Interviewer: The target is a putative two-component sensor kinase from Bifidobacteriaceae, possibly just one domain of it: MRQPAVPAEVGIAAQRAGLQSLIDEEESRLEALGFTGDNLLAEPCRPLTPETMRLLAGLLEELYANIANHADPGEWYAICVTFDTDAIHVSASDTIASDDTRLGLGSGLDRYRTIIETCGGTFQTHTEQAHWQLEAVIPINGDR

The starting design is a minibinder of 64 residues: MQLNFKSQEEFLEYAREVLKGFHSEEAKRKVEKAIKEYEELDPEEQEKSFSELVMVVLRARRKQ

Backbone model:
């Protein structure tokens, strides 16, 4: 039994709007906590599956939670989401707070690393002094 | 701040305007090099590396 196809432009715009709404809510939370930063969300090249949308949304929520809990609010952060035909590219950056009372970096991010790498993506983090960076690539499997 | 661009080229125009305001010549040269390296990539590689270029530009802007 088939569902009617949603026109690609309408589906993509709706997906981008949903992702931007999630980002706006998280950005408002960080602003209320005293953070200043930037975000950029490009438009998907084609409609994403619900599974891929959930994965991207979950990763974004976890990244924002990581910033809120571990980053220095006096320092800049950024979240950037872009797309190519076959993948989602997520970049994030913040400065780790100097009053470290935390045990390691996000176990939730470790779960997303495992999920992403299991589906053929990549998930790389780097810390130089206190500057933390993430580059993640999420394959678009359901769009082929 | 929410950054909205309709294309990668619109972002590059923004980046070049930002560079005009840089006080550090070292920072300006680093970002110019990143943009040049990005522009020398074929289109497929550009799509894959665009988010990283965005982060380079925004980080440098913040430090100015």
């Amino acid at each position: 039994m088939r569902q009617p196809a949603v026109p690609a432009e309408v589906g993509i715009a709706a997906q981008r709007a949903g992702l931007q709404s999630l980002i706006d809510e998280e950005e408002s939370r960080l602003e209320a906590l005293g953070f200043t930063g930037d975000n950029l969300l490009a438009e998907p090249c084609r409609p994403l599956t619900p599974e891929t949308m959930r994965l991207l949304a979950g990763l974004l929520e976890e990244l924002y939670a990581n910033i809120a809990n571990h980053a220095d609010p006096g320092e800049w952060y950024a979240i950037c989401v872009t797309f190519d035909t076959d993948a989602i590219h997520v970049s994030a950056s913040d400065t780790i707070a100097s009053d470290d009372t935390r045990l390691g970096l996000g176990s939730g991010l470790d779960r997303y690393r495992t999920i992403i790498e299991t589906c053929g993506g990549t998930f790389q983090t780097h810390t130089e002094q206190a500057h933390w960076q993430l580059e993640a690539v999420i394959p678009i499997n359901g769009d082929r | 701040m929410q950054l909205n661009f309709k294309s990668q080229e619109e972002f590059l125009e923004y980046a070049r305007e930002v560079l005009k305001g840089f006080h550090s010549e070292e920072a300006k040269r680093k970002v110019e090099k990143a943009i040049k390296e990005y522009e020398e990539l074929d289109p497929e590689e550009q799509e894959k590396s665009f988010s990283e270029l965005v982060m380079v530009v925004l980080r440098a802007r913040r430090k100015q």

Where do they meet?

Designer: Mostly along the target's strands. The binder's opening loop makes backbone hydrogen bonds with target G37 and N39, while binder L3, F5 and F11 gather around target L40. The binder's third helix crosses the strands from target D84, past T82, C80 and S91, to W76. Every structure and outcome here is computed, with no experiment to confirm it.

Interviewer: The first candidate changes Q to H at position 2, E to Q at 47, K to L at 48 and F to S at 50. Binder Q2 hydrogen-bonds to target D24. In the third helix, E47 lies against target D84, K48 grazes D84 and H89, and F50 rests on T82. What's the likely effect?

Designer: Likely a large loss in binding, and the binder can't be placed reliably. Trading phenylalanine for serine may remove useful nonpolar surface, but the four mutations can't be separated. The start remains the running best.

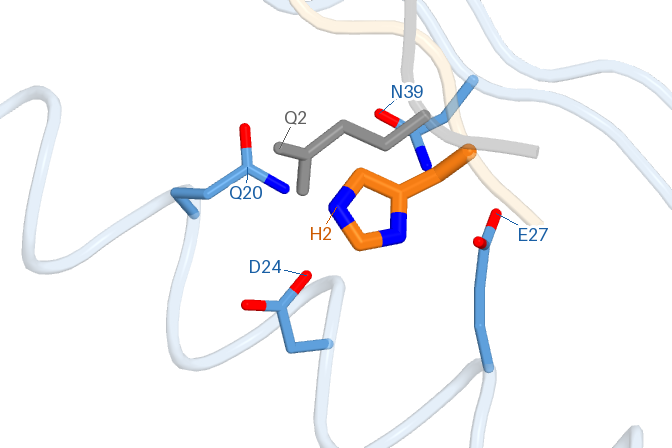
Q to H at position 2 near target Q20, D24, E27 and N39, with the old side chain gray, the new one orange and target residues blue. Only one of the repeated predictions is pictured each time, with dashes for its possible hydrogen bonds; the description keeps to bonds found in a majority of the models.

Interviewer: Binder S51 sits against target T82. True or false: S to A at position 51 is predicted to outperform the running best.

Designer: False, it is predicted to underperform. Alanine still touches T82, but gives up the hydroxyl and adds nothing in its place. It may fill this partly polar spot less well.

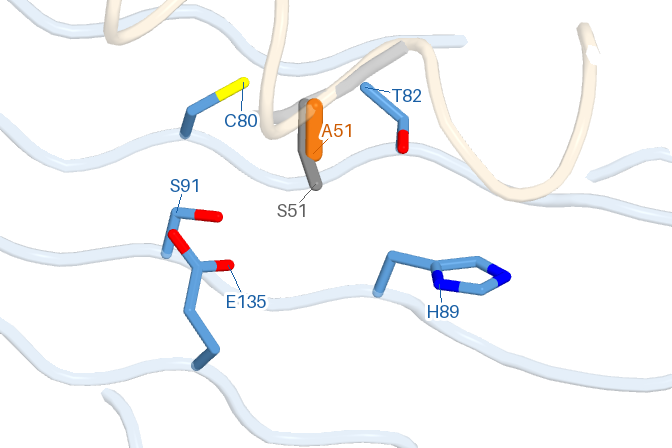
S to A at position 51, with target C80, T82, H89 and S91.

Interviewer: Take Q to T at position 2, R to W at 59, R to Y at 61 and R to M at 62. Binder Q2 bonds to target D24, R59 skims W76, S93 and H131, R61 forms a salt bridge with D38, and R62 leans on W76. Is predicted binding better, worse or the same?

Designer: Much worse, with no dependable placement. Tyrosine can't keep the salt bridge, and threonine has less reach than glutamine. Either could contribute, but neither is isolated.

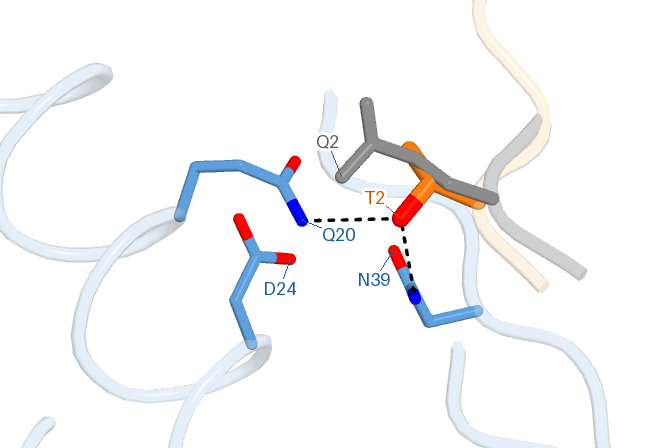
Q to T at position 2, with target Q20, D24 and N39.

Interviewer: Besides bonding to target D24, binder Q2 touches target Q20 and N39. What's the likely effect of Q to Y at position 2 alone?

Designer: Likely a loss in binding. Tyrosine lies against target D24, E27 and N39, without the hydrogen bond or the Q20 contact. A flexible amide may suit this polar patch better than a bulky ring.

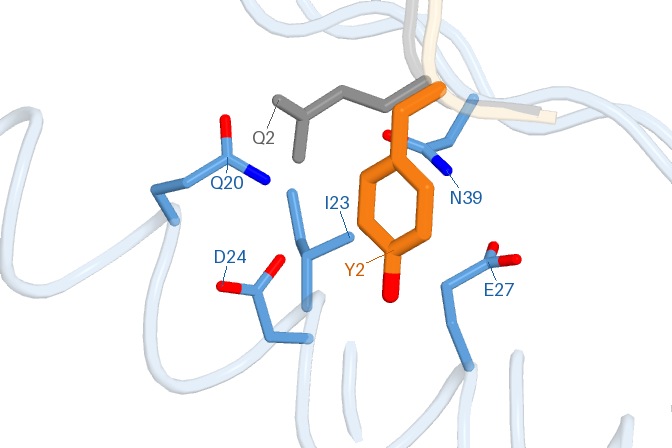
Q to Y at position 2, with target Q20, D24, E27 and N39.

Interviewer: Now K to L at position 48, S to L at 51, R to V at 59 and R to Y at 61. Binder K48 and R59 hardly reach the target, while S51 meets target T82 and R61 pairs with D38. True or false: this candidate is expected to beat the running best.

Designer: False, it is expected to fall far short. No trustworthy arrangement emerges, so there are no new contacts to read. Losing the salt bridge or crowding position 51 could be responsible.

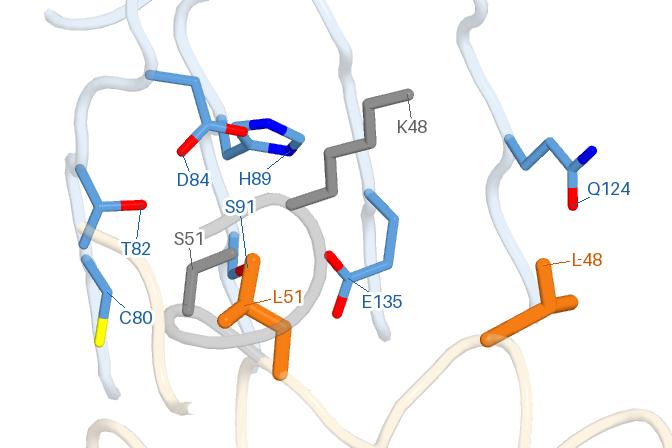
S to L at position 51 and K to L at 48, with target C80, T82, D84 and H89.

Interviewer: Consider K to Y at position 48, M to Y at 55, L to M at 58 and R to M at 59. Binder M55 covers target A78, S91, A92 and S93, L58 touches W76, and binder K48 and R59 make only glancing contact. Is the prediction better, worse or the same?

Designer: Worse, and the binder shifts. Its Y55 moves to target W76, S93, D94 and H131 and hydrogen-bonds to T95. Binder Y48 meets target H89 and V137, and both new methionines touch W76. In the opening loop, L3 leaves target L40 and M1 loses its backbone bond to N39. The ring at 55 may not fit where methionine does, though any of the four could drive the shift.

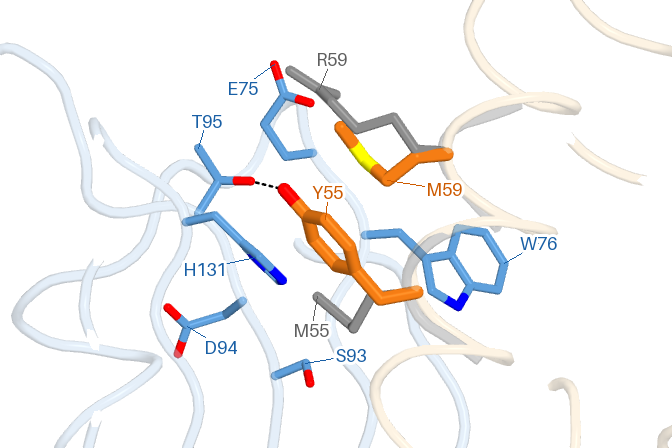
M to Y at position 55 and R to M at 59, with the old binder laid onto the new pose near target E75, W76, S93 and T95.

Interviewer: What's the likely effect of M to T at position 55 alone, replacing that methionine over target A78 and S91 to S93?

Designer: Likely a large loss in binding. The prediction no longer settles on a credible complex. Threonine is shorter and polar, which suggests that this patch of small target side chains needs a longer nonpolar one to cover it.

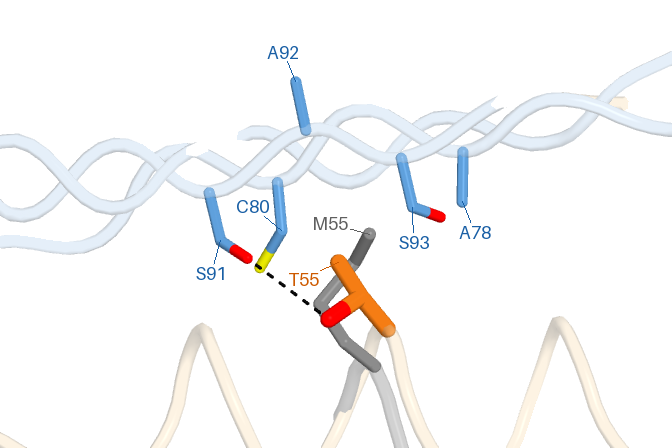
M to T at position 55, with target A78, C80, S91, A92 and S93.

Interviewer: Next come S to T at position 51, E to Y at 52, L to Y at 58 and R to V at 59. Binder S51 touches target T82, E52 sits near the like-charged E135, L58 rests on W76, and R59 brushes that same ring. True or false: predicted binding improves on the running best.

Designer: False, it is predicted to be far weaker, and where the binder sits is uncertain. Removing a repulsion could help in principle, but any such benefit is hidden in this combination.

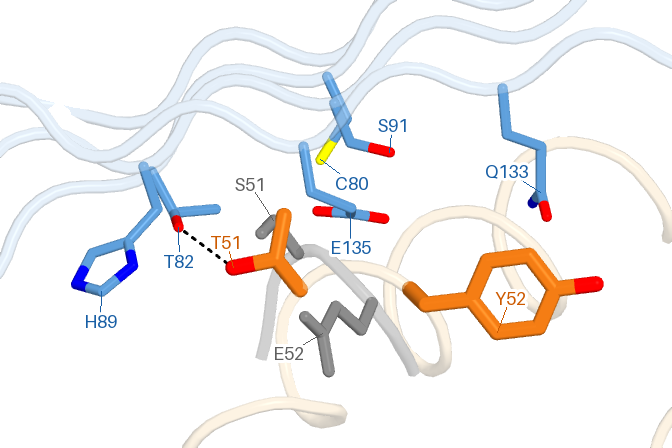
S to T at position 51 and E to Y at 52, with target T82, S91, Q133 and E135.

Interviewer: With only S to N at position 51, where serine meets target T82, is modelled binding better, worse or the same?

Designer: About the same. Asparagine hydrogen-bonds to target T82 and S91 and to the backbone of C80 and H89. Those bonds may only repay the cost of taking an amide out of water. Serine stays.

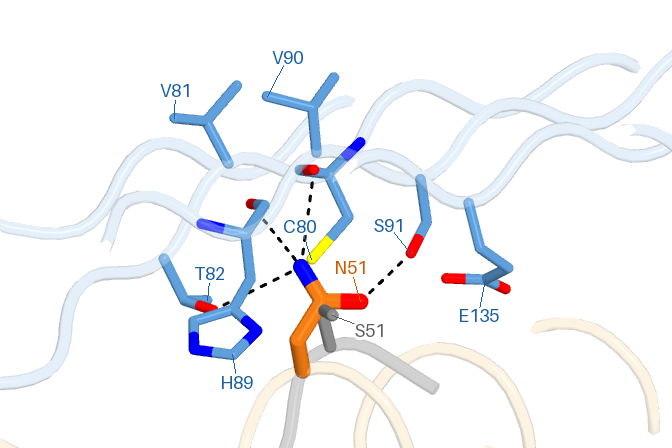
S to N at position 51, with target C80, T82, H89 and S91.

Interviewer: Suppose we combine E to D at position 47, S to D at 51, M to V at 55 and L to F at 58. The old residues touch target D84, T82, the A78 patch and W76, respectively. What's the likely effect?

Designer: Likely a large loss in binding, with no reliable geometry to inspect. Burying an aspartate at 51 could be costly, and valine may be too short at 55, but both are inferences.

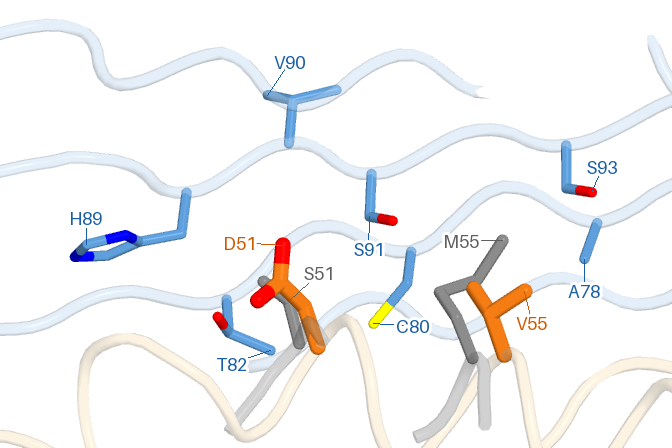
S to D at position 51 and M to V at 55, with target A78, C80, T82 and S91.

Interviewer: Binder R61 has that salt bridge to target D38. True or false: R to K at position 61 is predicted to outperform the running best.

Designer: False, the two are predicted to roughly tie. Lysine keeps the bridge and touches target W76, while binder L58 gains contact with D38. Either positive side chain seems to serve, and the start is still the running best.

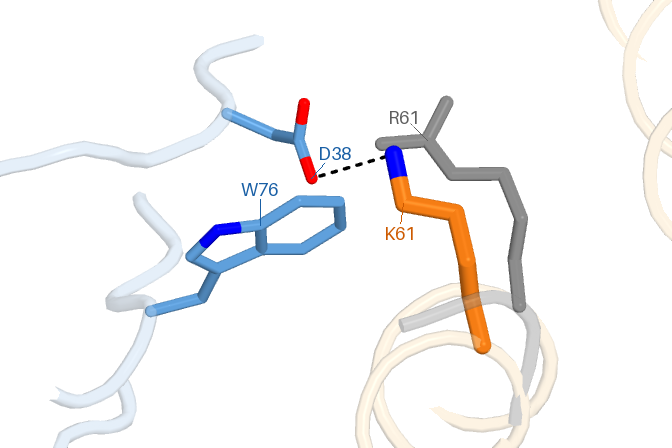
R to K at position 61, with target D38 and W76.

Interviewer: Its neighbor, binder R62, leans on target W76. Is R to H at position 62 predicted to be better, worse or the same?

Designer: Better, and it becomes the running best. Histidine also lies against W76, so the contacts alone don't explain the gain. A compact ring may suit the tryptophan better than a long, charged chain does.

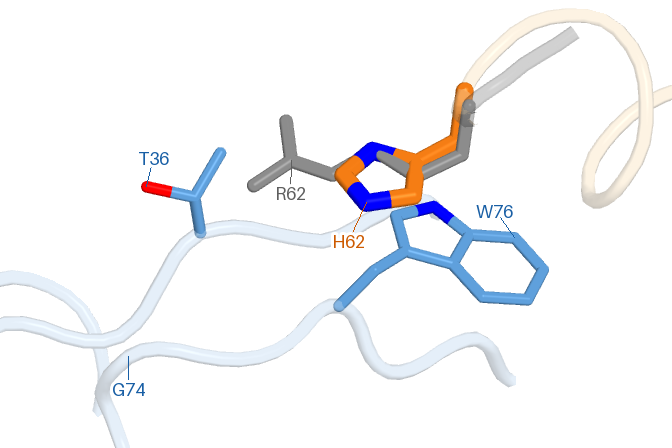
R to H at position 62, with target T36, G74 and W76.

Interviewer: With H62 carried forward, binder K48 rests on target H89 and makes a backbone hydrogen bond to it. What's the likely effect of K to H at position 48?

Designer: Likely a loss in binding. Histidine hydrogen-bonds to target D84 and leaves H89, while binder R59 gains a bond to target S93 and loses its packing against H131. Lysine's long chain may lie along H89 more easily, and it stays.

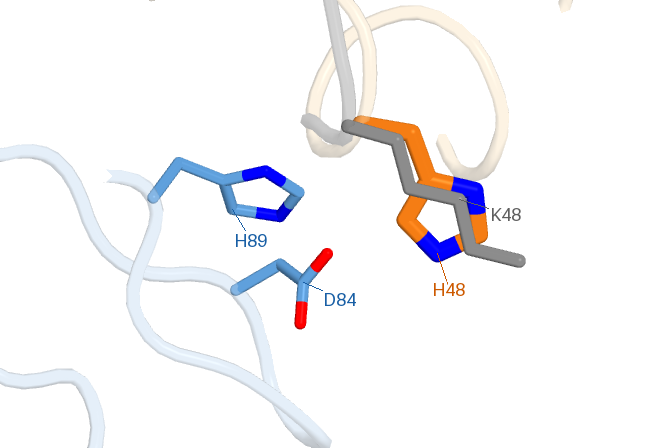
K to H at position 48, with target D84 and H89.

Interviewer: Binder M55 still covers target A78 and S91 to S93. True or false: M to I at position 55 is expected to bind better than the running best.

Designer: False, they are expected to be about level. Isoleucine contacts target A78, C80 and S91. Like threonine it branches near the backbone, so its larger, wholly nonpolar side chain probably explains why it is tolerated. Elsewhere, binder Q2 switches its hydrogen bond from target D24 to Q20. Methionine is retained.

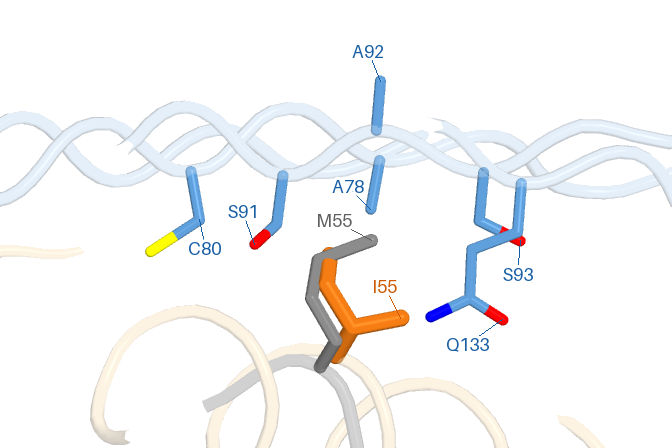
M to I at position 55, with target A78, C80, S91 and S93.

Interviewer: In the running best, binder Q2 touches target Q20 and N39 and bonds to D24. Is Q to L at position 2 better, worse or the same for predicted binding?

Designer: Much worse. Leucine keeps only the Q20 contact. Binder M1 gains a backbone bond to target N39, but K48 loses its own to H89. Together with the tyrosine result, this suggests that the polar patch prefers glutamine's amide.

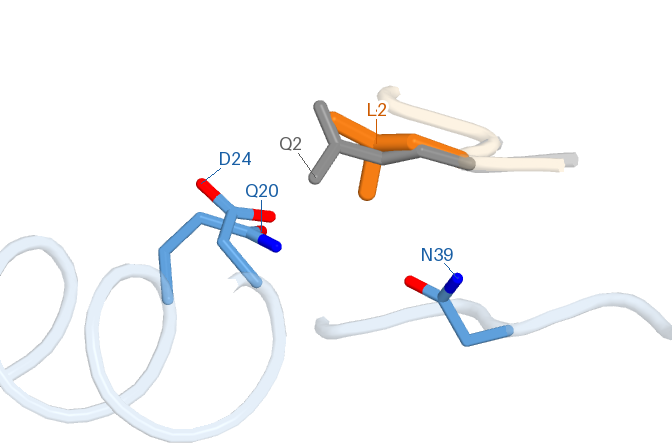
Q to L at position 2, with target Q20, D24 and N39.

Interviewer: Binder E47 lies against target D84. What's the likely effect of E to L at position 47?

Designer: Likely a gain in binding, so L47 joins H62 in the running best. Leucine still touches D84, and binder K48 now does too, while R59 moves its hydrogen bond from target H131 to S93. Keeping the contact without a negative charge beside the aspartate may be what helps.

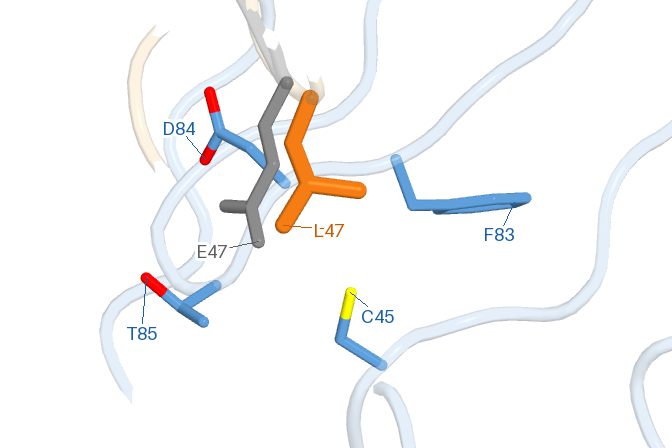
E to L at position 47, with target C45, F83, D84 and T85.

Interviewer: Now F to W at position 11, in the first helix, with S to M at 51, E to D at 52 and V to I at 54. Binder F11 touches target L40, S51 meets T82 and now bonds to S91, E52 is near E135, and V54 contacts L40 and C80. True or false: the prediction puts this ahead of the running best.

Designer: False, it puts it far behind, and the binder moves. Its W11 hydrogen-bonds to target D38, D52 bonds to Q133, and I54 only grazes A78. Binder M51 takes over the patch around target A78 and S91 that M55 normally covers, and the opening loop loses several of its original hydrogen bonds. The combined bulk may push the helix out of register.

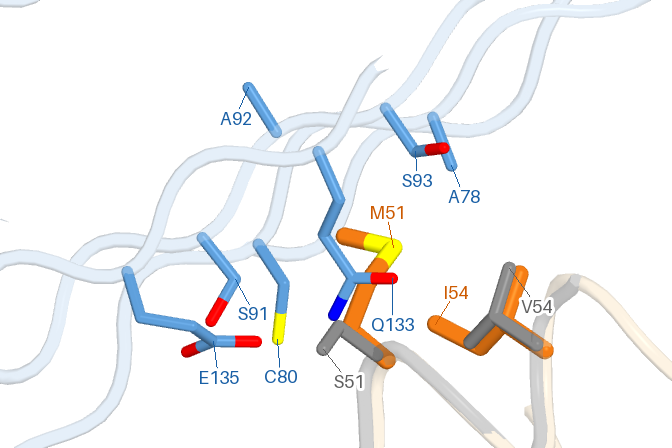
S to M at position 51 and V to I at 54, with the old binder laid onto the new pose near target A78, C80, S91 and Q133.

Interviewer: Binder L47 rests on target D84. Is L to V at position 47 predicted to be better, worse or the same?

Designer: Much worse. Valine still touches D84, but binder K48 no longer does, a small change for so large a drop. Being uncharged is evidently not enough. Leucine's longer reach or its greater ease in a helix may matter, and it stays.

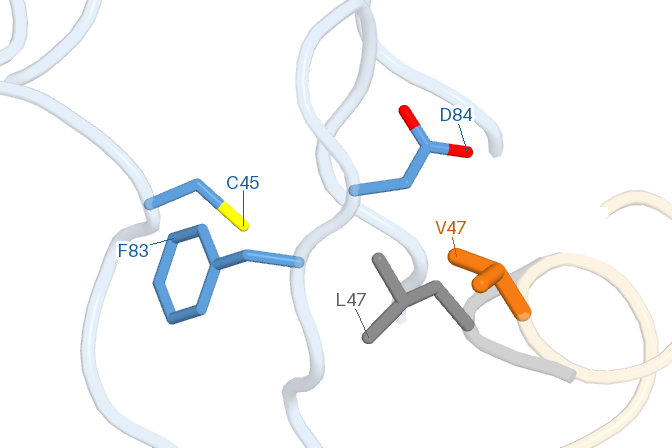
L to V at position 47, with target C45, F83 and D84.

Interviewer: Take M to G at position 1, F to I at 5, S to V at 51 and V to A at 54. Binder M1 bonds through its backbone to target G37, D38 and N39. Binder F5 touches target L40, S51 meets T82 and bonds to S91, and V54 contacts L40 and C80. What's the likely effect?

Designer: Likely a gain in binding, and all four are carried forward. Binder V51 nestles among target C80, T82, H89 and S91, A54 scarcely reaches L40 and C80, and I5 stays on L40. In the loop, G1 keeps the bond to target G37, Q2 loses its bond to D24, and L3 loses its backbone bond to N39. Binder K6 gains a backbone bond with target E43, though it also meets the like-charged R16. A smaller residue at 54 may let valine settle in at 51, but no single mutation can take the credit.

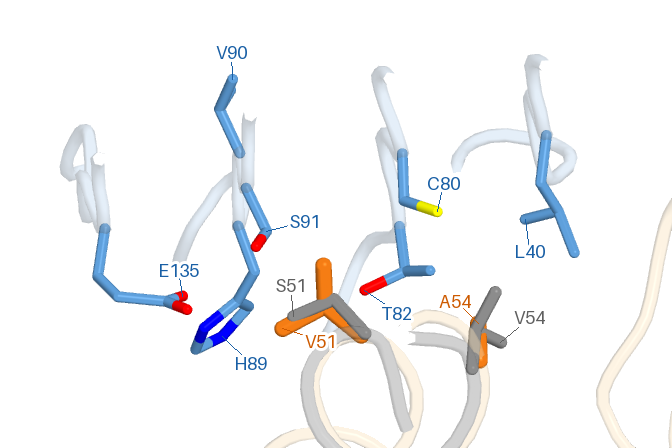
S to V at position 51 and V to A at 54, with target L40, C80, T82, H89 and S91.

Interviewer: Which design is best overall?

Designer: That candidate, carrying G1, I5, L47, V51, A54 and H62. It is predicted to bind far better than the start, with a confidently modelled interface: GQLNIKSQEEFLEYAREVLKGFHSEEAKRKVEKAIKEYEELDPEEQLKSFVELAMVVLRARHKQ

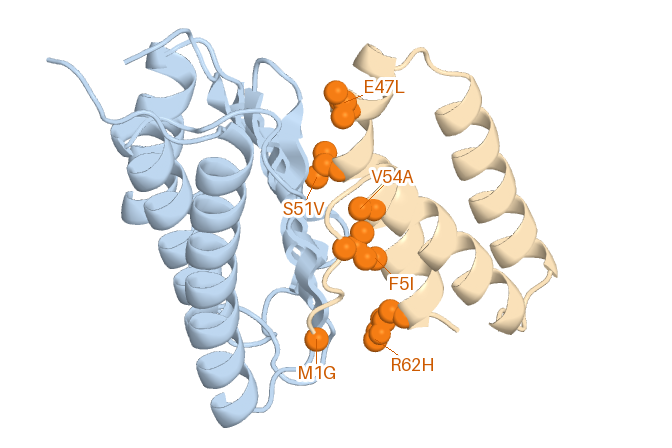
The final complex, with the target pale blue, the binder pale orange and the side chains that differ from the start as orange spheres.

Interviewer: What does this target want from a binder?

Designer: The predictions favor a helix that lays moderately sized nonpolar side chains across the strands. That means methionine or isoleucine at binder position 55, over target A78 and S91, and leucine at 47, beside target D84. Valine at 51 and alanine at 54 are favored as part of a set with G1 and I5. Binder I5, F11 and F50 cover target L40, while binder L58 and H62 meet target W76.

Around that core, they favor glutamine at binder position 2, though its bond to target D24 isn't essential, lysine at 48 along target H89, and arginine or lysine at 61 opposite target D38. They disfavor leucine or tyrosine at 2, valine at 47, histidine at 48, alanine at 51 and threonine at 55, as well as adding several bulky side chains at once. Extra hydrogen bonds alone don't ensure a predicted gain.